The surface this nanobody covers, on an archaeal Roadblock/LAMTOR2 domain-containing protein, is mostly helical. Stretches from near both ends of the target chain present acidic side chains and lysines alongside threonine, leucines and prolines.

Target sequence: MKPFFQEFCDKVITLDKSIRFAGIADEDGKLMATAERKGLKPLLNPEERAQYAITAATRQYTRLRWEYLLGRINYAMSHYAKLIRATIPIADENSRLSYVLLLSFDVDGENVHNVIMKKIIPLVRKNMGKFLEEHTRTNP

Starting nanobody: EVQLVESGGGLVQAGESLRLSCAASGSTKSIIWMGWYRQPPGKQREGVAAINFLDKTYYAESVKGRFAISKANAKNTVYLQMNSLRPEDTAVYYCKVSDVYDDYWGQGTQVTVSS

The predicted pose of the binder on its target:
């Protein structure tokens, strides 16, 4: 049993009522764990969610290449009429992607930027060591 | 902020049962994850069972069907019912609870299963 990814997703989902979904995907877009708001009817079916995870992981590579100049990326966000989505890359000190945190929020959620920057990012950074340990163990 | 007291370990014969308890005190309203880990002699610590704030449970394959995790929210206590114990279940068992930012570990309790 590898409870870390599920425990992490559960932690994220409790941080703010505006959070609909939290998922961890690896660098290839394979979902490691997911958590959803209690009672939520997902907008994406499982196949659509898997496609999103692959796309989200792939897109991080183009963002990570700028970290040598711009510093560590915090998040990227897409604001749709029905949903706010965000991604946070989880990368090592050489900007190599290990995982991506996938997020969705209510479209009318207040202060989504502040939720990400003040609640979610600190949780990710606090757990960087564990993420990198998990990645090393599966990719010796 | 969270203190843990483990109990229920001991020496038993193969096939017998034990029930571990872990009582949490302090800032317990923010606990979202409770679980049990074990460290067998000469091996790395491994996850055994966990229960989250939505009462969803998770088990290691090696214990599925034999062990059951449960909690008593009024007592802030998590239990591990260990049935049909085997010598390979011998380990120091650790309670772990987590709030959003911090993990808290119990002191560990020895479980020894003799043949």
């Amino acid at each position: 049993m590898k409870p870390f990814f599920q425990e992490f997703c559960d932690k994220v989902i409790t941080l703010d009522k505006s959070i609909r979904f939290a998922g961890i995907a690896d660098e290839d877009g394979k979902l490691m764990a997911t958590a959803e708001r209690k009672g939520l009817k997902p907008l994406l079916n499982p196949e659509e969610r898997a496609q999103y995870a692959i796309t989200a992981a792939t897109r991080q590579y183009t963002r990570l290449r700028w970290e040598y100049l711009l510093g560590r990326i915090n998040y990227a966000m897409s604001h749709y009429a029905k949903l706010i989505r965000a991604t946070i890359p989880i990368a090592d000190e050489n900007s190599r992607l290990s995982y991506v945190l996938l997020l969705s929020f209510d479209v009318d959620g207040e202060n989504v930027h502040n939720v990400i920057m003040k609640k979610i990012i600190p949780l990710v950074r606090k757990n960087m060591g564990k993420f990198l340990e998990e990645h090393t163990r599966t990719n010796p | 902020e969270v203190q843990l007291v483990e109990s229920g370990g001991g020496l038993v014969q193969a096939g017998e049962s034990l029930r571990l308890s872990c009582a949490a005190s302090g800032s317990t309203k923010s606990i979202i994850w409770m679980g049990w880990y074990r460290q067998p002699p000469g091996k790395q610590r491994e996850g055994v069972a966990a229960i989250n704030f939505l009462d969803k449970t998770y088990y290691a394959e090696s214990v599925k069907g034999r062990f059951a995790i449960s909690k008593a929210n009024a007592k802030n206590t998590v239990y591990l019912q260990m049935n049909s114990l085997r010598p390979e279940d011998t380990a120091v068992y650790y309670c772990k609870v987590s709030d959003v930012y911090d993990d808290y570990w119990g002191q560990g309790t020895q479980v020894t299963v003799s043949s």

Numbering runs sequentially along each chain and follows no antibody scheme. All structures here are computed, and every binding outcome is inferred from them without measurement. Each variant makes one replacement in a binding loop (CDR) of the parent, meaning the best design so far.

## A50R in CDR2

The binder's Ala50 only grazes target Met1. With arginine in its place, the predicted hold on the target is far looser than the parent's. No reliable bound arrangement emerges, so we can only infer that a long, charged side chain is hard to accommodate here.

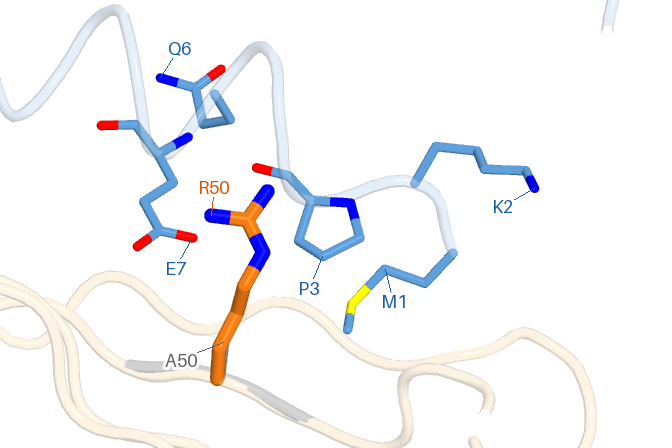
A50R laid onto the parent's pose near target Met1, Pro3 and Gln6, with the old side chain gray, the new one orange and target residues blue. Dashes in these pictures mark polar contacts in a single prediction; only those that persist from model to model count as bonds in the text.

## K96N in CDR3

The binder's Lys96 forms a salt bridge with target Glu7 but also lies near the positive charge of target Lys130. With asparagine, modelled engagement persists essentially unchanged, and the parent stays.

Asn96 hydrogen-bonds to target Lys2, which also gains contact with binder Trp33 and Tyr37. Losses elsewhere include the salt bridge from binder Asp103 to target Lys11. The gains and losses seem to cancel.

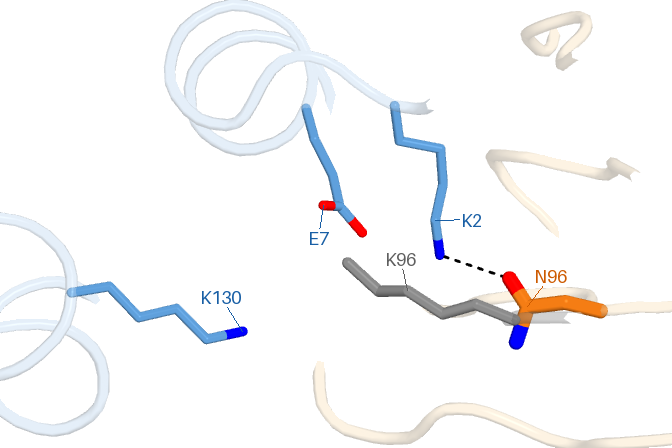
K96N with target Lys2, Glu7 and Lys130.

## S98Y in CDR3

The binder's Ser98 hydrogen-bonds to target Glu7. The S98Y complex is predicted to be much less tight than the parent's, and its geometry is uncertain. Tyrosine keeps a hydroxyl but carries it on a large ring, probably too far out to reproduce serine's bond.

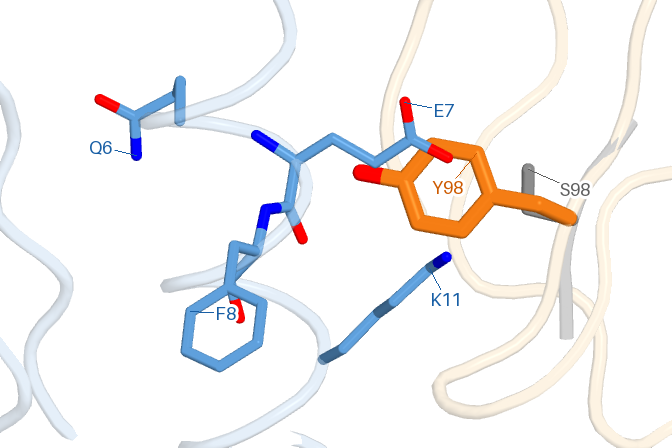
S98Y laid onto the parent's pose, with target Gln6, Glu7, Phe8 and Lys11.

## I32E in CDR1

The binder's Ile32 rests against target Lys11 and Thr14. In the prediction, the I32E variant seems to bind far less strongly, with no dependable placement. Glutamate could in principle pair with the lysine, but it likely sacrifices nonpolar packing and brings negative charge near target Asp10.

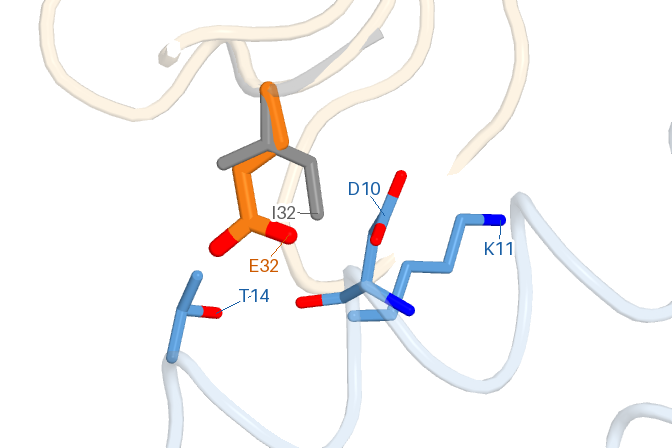
I32E laid onto the parent's pose, with target Asp10, Lys11 and Thr14.

## S98D in CDR3

Aspartate now replaces the serine that bonds to target Glu7. The replacement is predicted to lower affinity sharply, and the binding mode is unresolved. A plausible reason is that a hydrogen-bond donor has become a carboxylate, which repels its former partner.

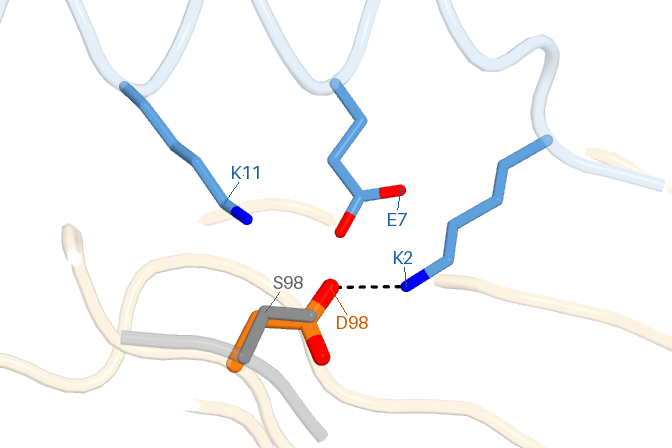
S98D with target Lys2, Glu7 and Lys11.

## F53L in CDR2

The binder is changed by F53L, removing a ring that lies against target Asp10 and Thr14. What follows for predicted binding is impairment.

Leu53 only brushes Thr14, and binder Trp33 loses contact with target Pro3. Leucine is hydrophobic too, but apparently covers this stretch of helix less well than a broad ring.

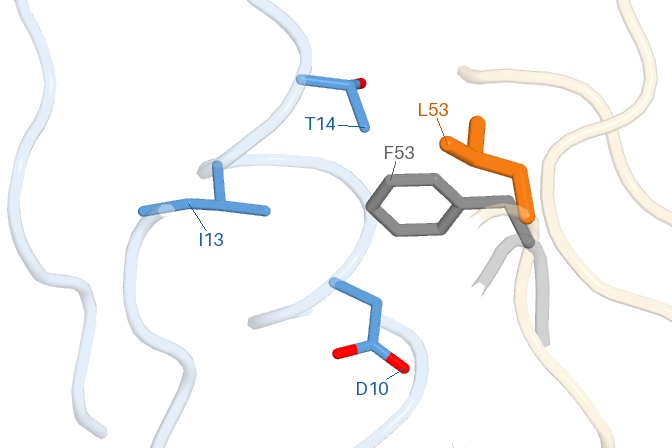
F53L with target Asp10, Ile13 and Thr14.

## D102Y in CDR3

The binder's Asp102 makes a salt bridge with target Lys126. Judged against the parent, the D102Y variant's computed hold is looser.

Tyr102 hardly reaches the lysine, and its neighbour Tyr101 loses a hydrogen bond to the backbone of target Lys119. The charge pair may therefore help position this part of the loop.

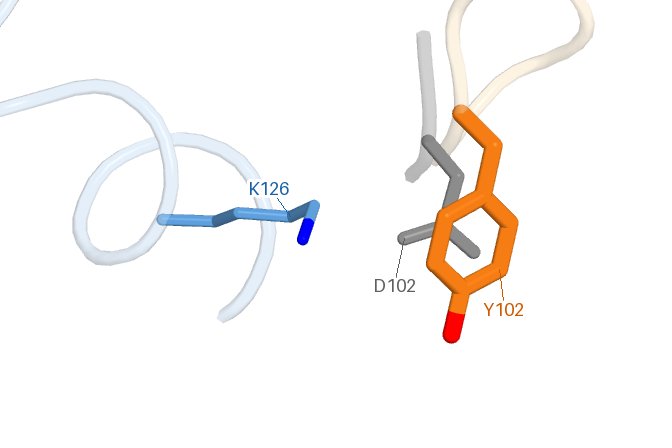
D102Y with target Lys126.

## Y58R in CDR2

The binder's Tyr58 leans on target Gln6. With arginine there, predicted engagement wanes greatly, and no trustworthy complex is found. A flexible, charged chain may be a poor substitute for the ring's flat packing surface.

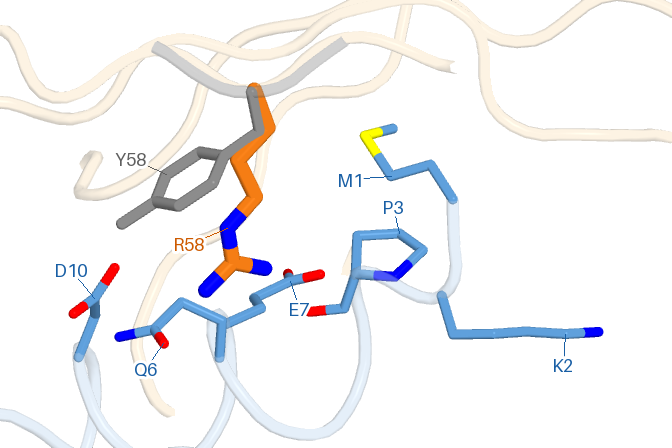
Y58R laid onto the parent's pose, with target Pro3, Gln6 and Asp10.

## Y101E in CDR3

The binder's Tyr101 contacts target Pro122, Leu123 and Lys126 and hydrogen-bonds to the backbone of target Lys119. The Y101E complex is modelled as about as tight as the parent's, so the replacement is not kept.

Glu101 makes a backbone hydrogen bond with Lys126, while binder Val100 trades target Leu123 for Lys11. These adjustments may compensate for the ring. A residue with extensive contacts can still be replaceable.

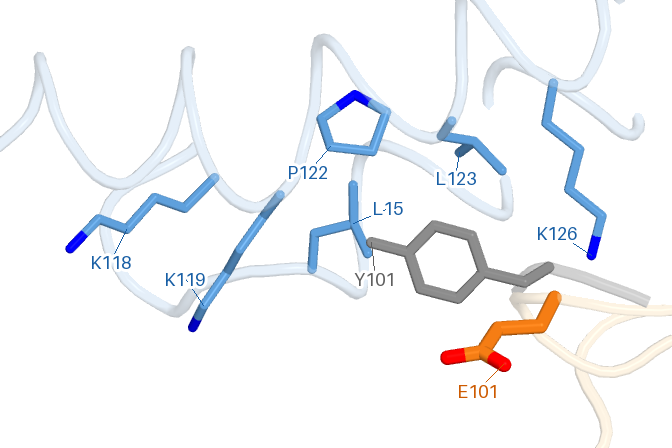
Y101E with target Lys119, Pro122, Leu123 and Lys126.

## S98I in CDR3

Isoleucine takes the place of binder Ser98, the hydrogen-bond partner of target Glu7. The variant appears in the model to bind much less strongly, with no settled position. A branched hydrocarbon cannot donate that bond. Taken with tyrosine and aspartate, this suggests that the position needs a small donor.

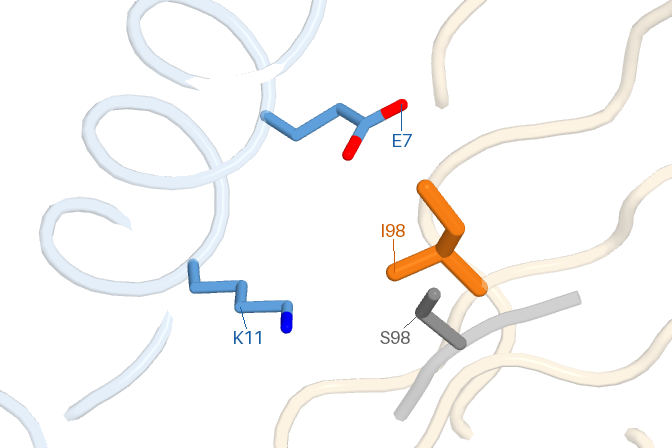
S98I with target Glu7 and Lys11.

## W33Y in CDR1

The binder's Trp33 spreads across target Pro3, Gln6, Glu7 and Asp10. W33Y is predicted to be strongly affinity-lowering and yields no convincing bound structure. Tyrosine is also aromatic, but its single ring probably cannot span the surface that tryptophan's fused rings cover.

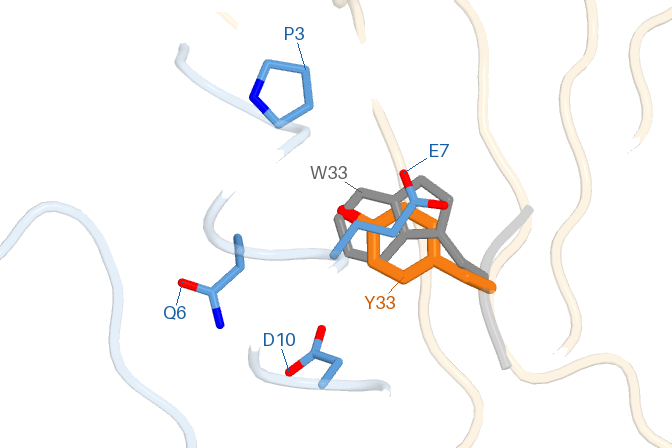
W33Y with target Pro3, Gln6, Glu7 and Asp10.

## V100Q in CDR3

The binder is changed by V100Q, where valine sits against target Leu15 and Leu123. Predicted binding is enhanced, and this variant becomes the parent.

Gln100 keeps the Leu15 contact and hydrogen-bonds to both the side chain and backbone of target Thr14. These bonds apparently outweigh the loss of binder Tyr101's packing against target Lys126 and binder Asp103's salt bridge to target Lys130. Glutamine can pack with its carbon stem while its amide reaches polar partners.

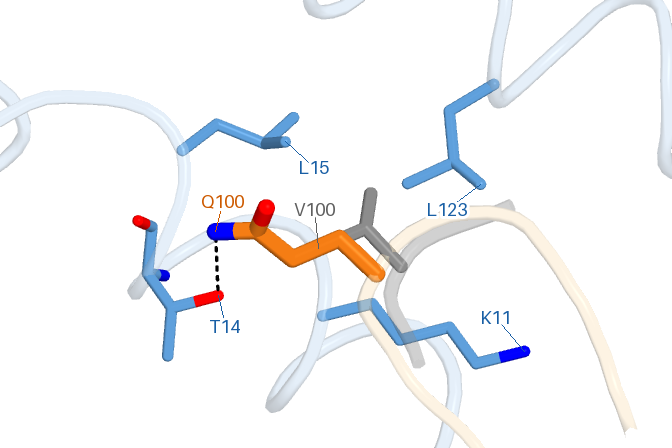
V100Q with target Lys11, Thr14, Leu15 and Leu123.

## F53Y in CDR2

In the new parent, Phe53 touches target Asp10, Ile13 and Thr14. The F53Y variant's predicted hold is firmer, and the replacement is carried forward with V100Q.

Tyr53 still covers Asp10 and Thr14, though no longer Ile13, and binder Asp103 regains its salt bridge to target Lys130. The added hydroxyl shows no hydrogen bond to the target, so the benefit may come from a small shift in how the binder sits.

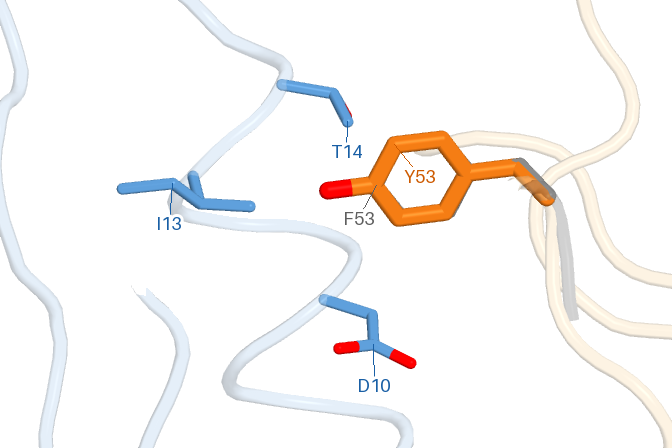
F53Y with target Asp10, Ile13 and Thr14.

## L54P in CDR2

The binder's Leu54 makes only glancing contact with target Lys38. With proline, computed engagement falls steeply.

Pro54 has no persistent target contact, and binder Ile32 and Tyr53 both lose their packing against target Asp10. Proline restricts the backbone and lacks an amide hydrogen, so it may distort the loop and displace nearby side chains.

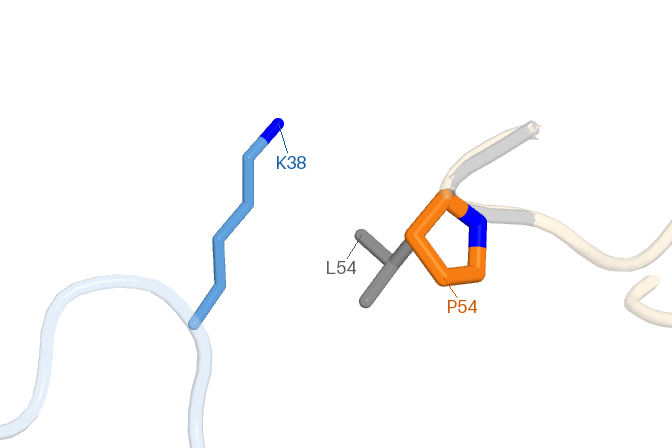
L54P with target Lys38.

## Q100V in CDR3

Valine returns in place of binder Gln100, which bonds to target Thr14 and touches Leu15. This variant seems, by prediction, to bind less strongly than the parent, so glutamine stays.

Val100 contacts target Leu15 and Leu123, but the hydrogen bonds vanish, and binder Ile32 loses target Asp10 and Thr14. This supports the inference that the amide helps seat the binder, with either aromatic residue at position 53.

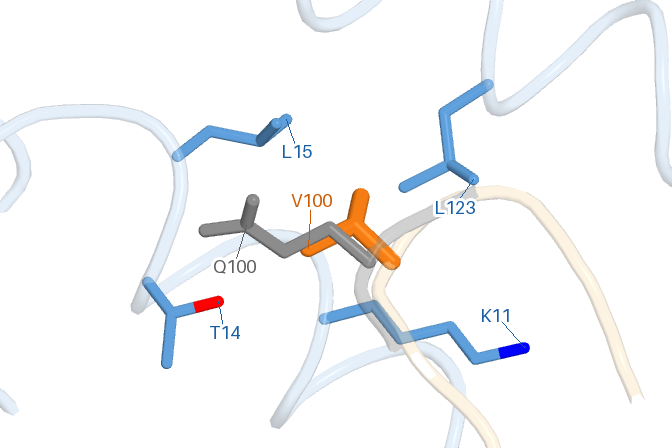
Q100V with target Lys11, Thr14, Leu15 and Leu123.

## W33R in CDR1

Arginine replaces binder Trp33, which still covers target Pro3, Gln6, Glu7 and Asp10. Expected affinity drops greatly, and the binder cannot be placed with confidence. Even beside acidic residues, a positive charge apparently cannot make up for tryptophan's broad, rigid face.

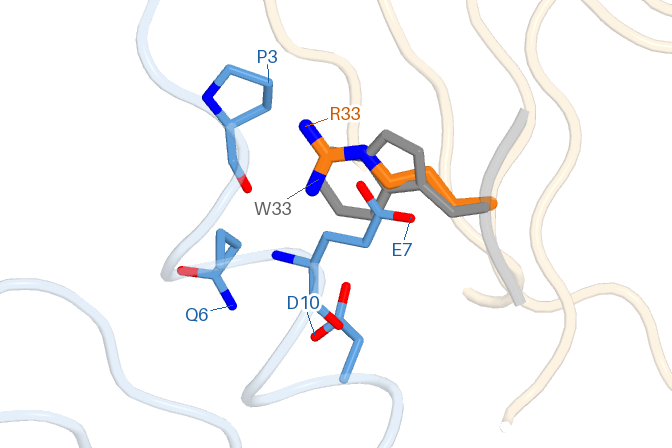
W33R laid onto the parent's pose, with target Pro3, Gln6, Glu7 and Asp10.

## Y59L in CDR2

The binder is changed by Y59L, at a tyrosine that just skims target Met1. There is no net effect on predicted binding, and the parent is retained. Leu59 touches Met1 just as lightly, suggesting that this position contributes little.

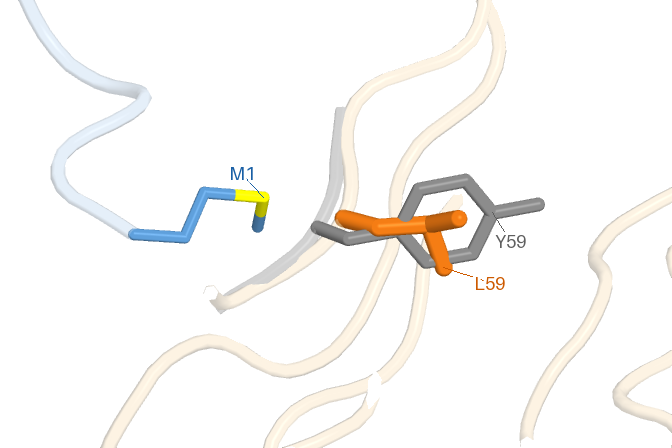
Y59L with target Met1.

## D99Y in CDR3

The binder's Asp99 has only marginal contact with target Lys11. Judged against the parent, the D99Y variant's modelled hold is firmer, and the replacement is kept.

Tyr99 is equally marginal against Lys11, so the contacts do not explain the gain.

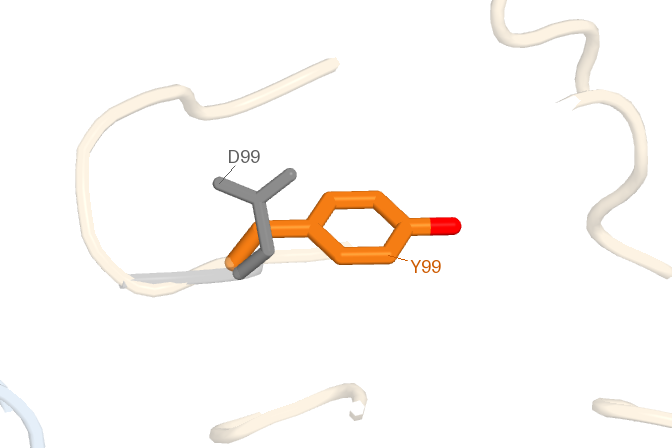
D99Y, with no target residue close enough to be drawn.

## What the target wants

The best design overall carries F53Y, D99Y and V100Q. It is predicted to bind far better than the starting nanobody, and its interface is modelled with confidence.

Final nanobody: EVQLVESGGGLVQAGESLRLSCAASGSTKSIIWMGWYRQPPGKQREGVAAINYLDKTYYAESVKGRFAISKANAKNTVYLQMNSLRPEDTAVYYCKVSYQYDDYWGQGTQVTVSS

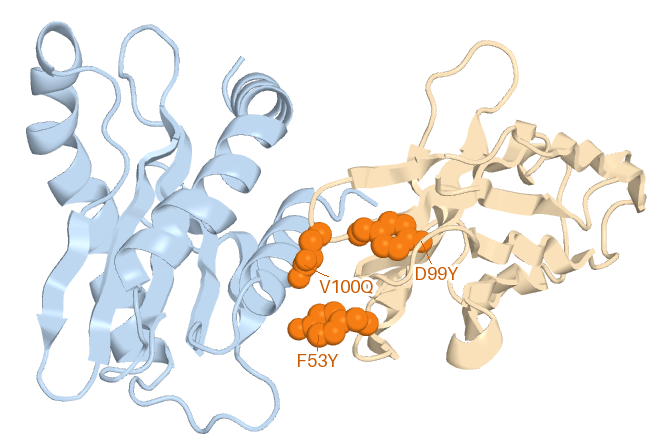
The whole final complex, with the target pale blue, the binder pale orange and the side chains changed by F53Y, D99Y and V100Q as orange spheres.

The predictions favor a binder that fits closely along the target helix from Gln6 to Leu15. On the binder, that means tryptophan at 33, a nonpolar side chain such as isoleucine at 32, and aromatic rings at 53 and 58, with tyrosine preferred at 53. They also favor well-placed polar groups: a small donor at 98 for target Glu7, glutamine at 100 for target Thr14, and an acid at 102 for target Lys126. Tyrosine is preferred to aspartate at 99 for reasons that remain unclear.

Binder Asn52 bonds to target Asp10, and binder Asp103 pairs with target Lys11 and Lys130, but neither is tested by replacement. Binder positions 59, 96 and 101 each tolerate the one alternative tried.

The predictions disfavor arginine at binder positions 33, 50 and 58, acids at 32 and 98, bulk at 98, a smaller ring at 33 and proline at 54. Although this surface is rich in charge, they favor preserving shape and hydrogen bonds over adding charges at its closely packed positions.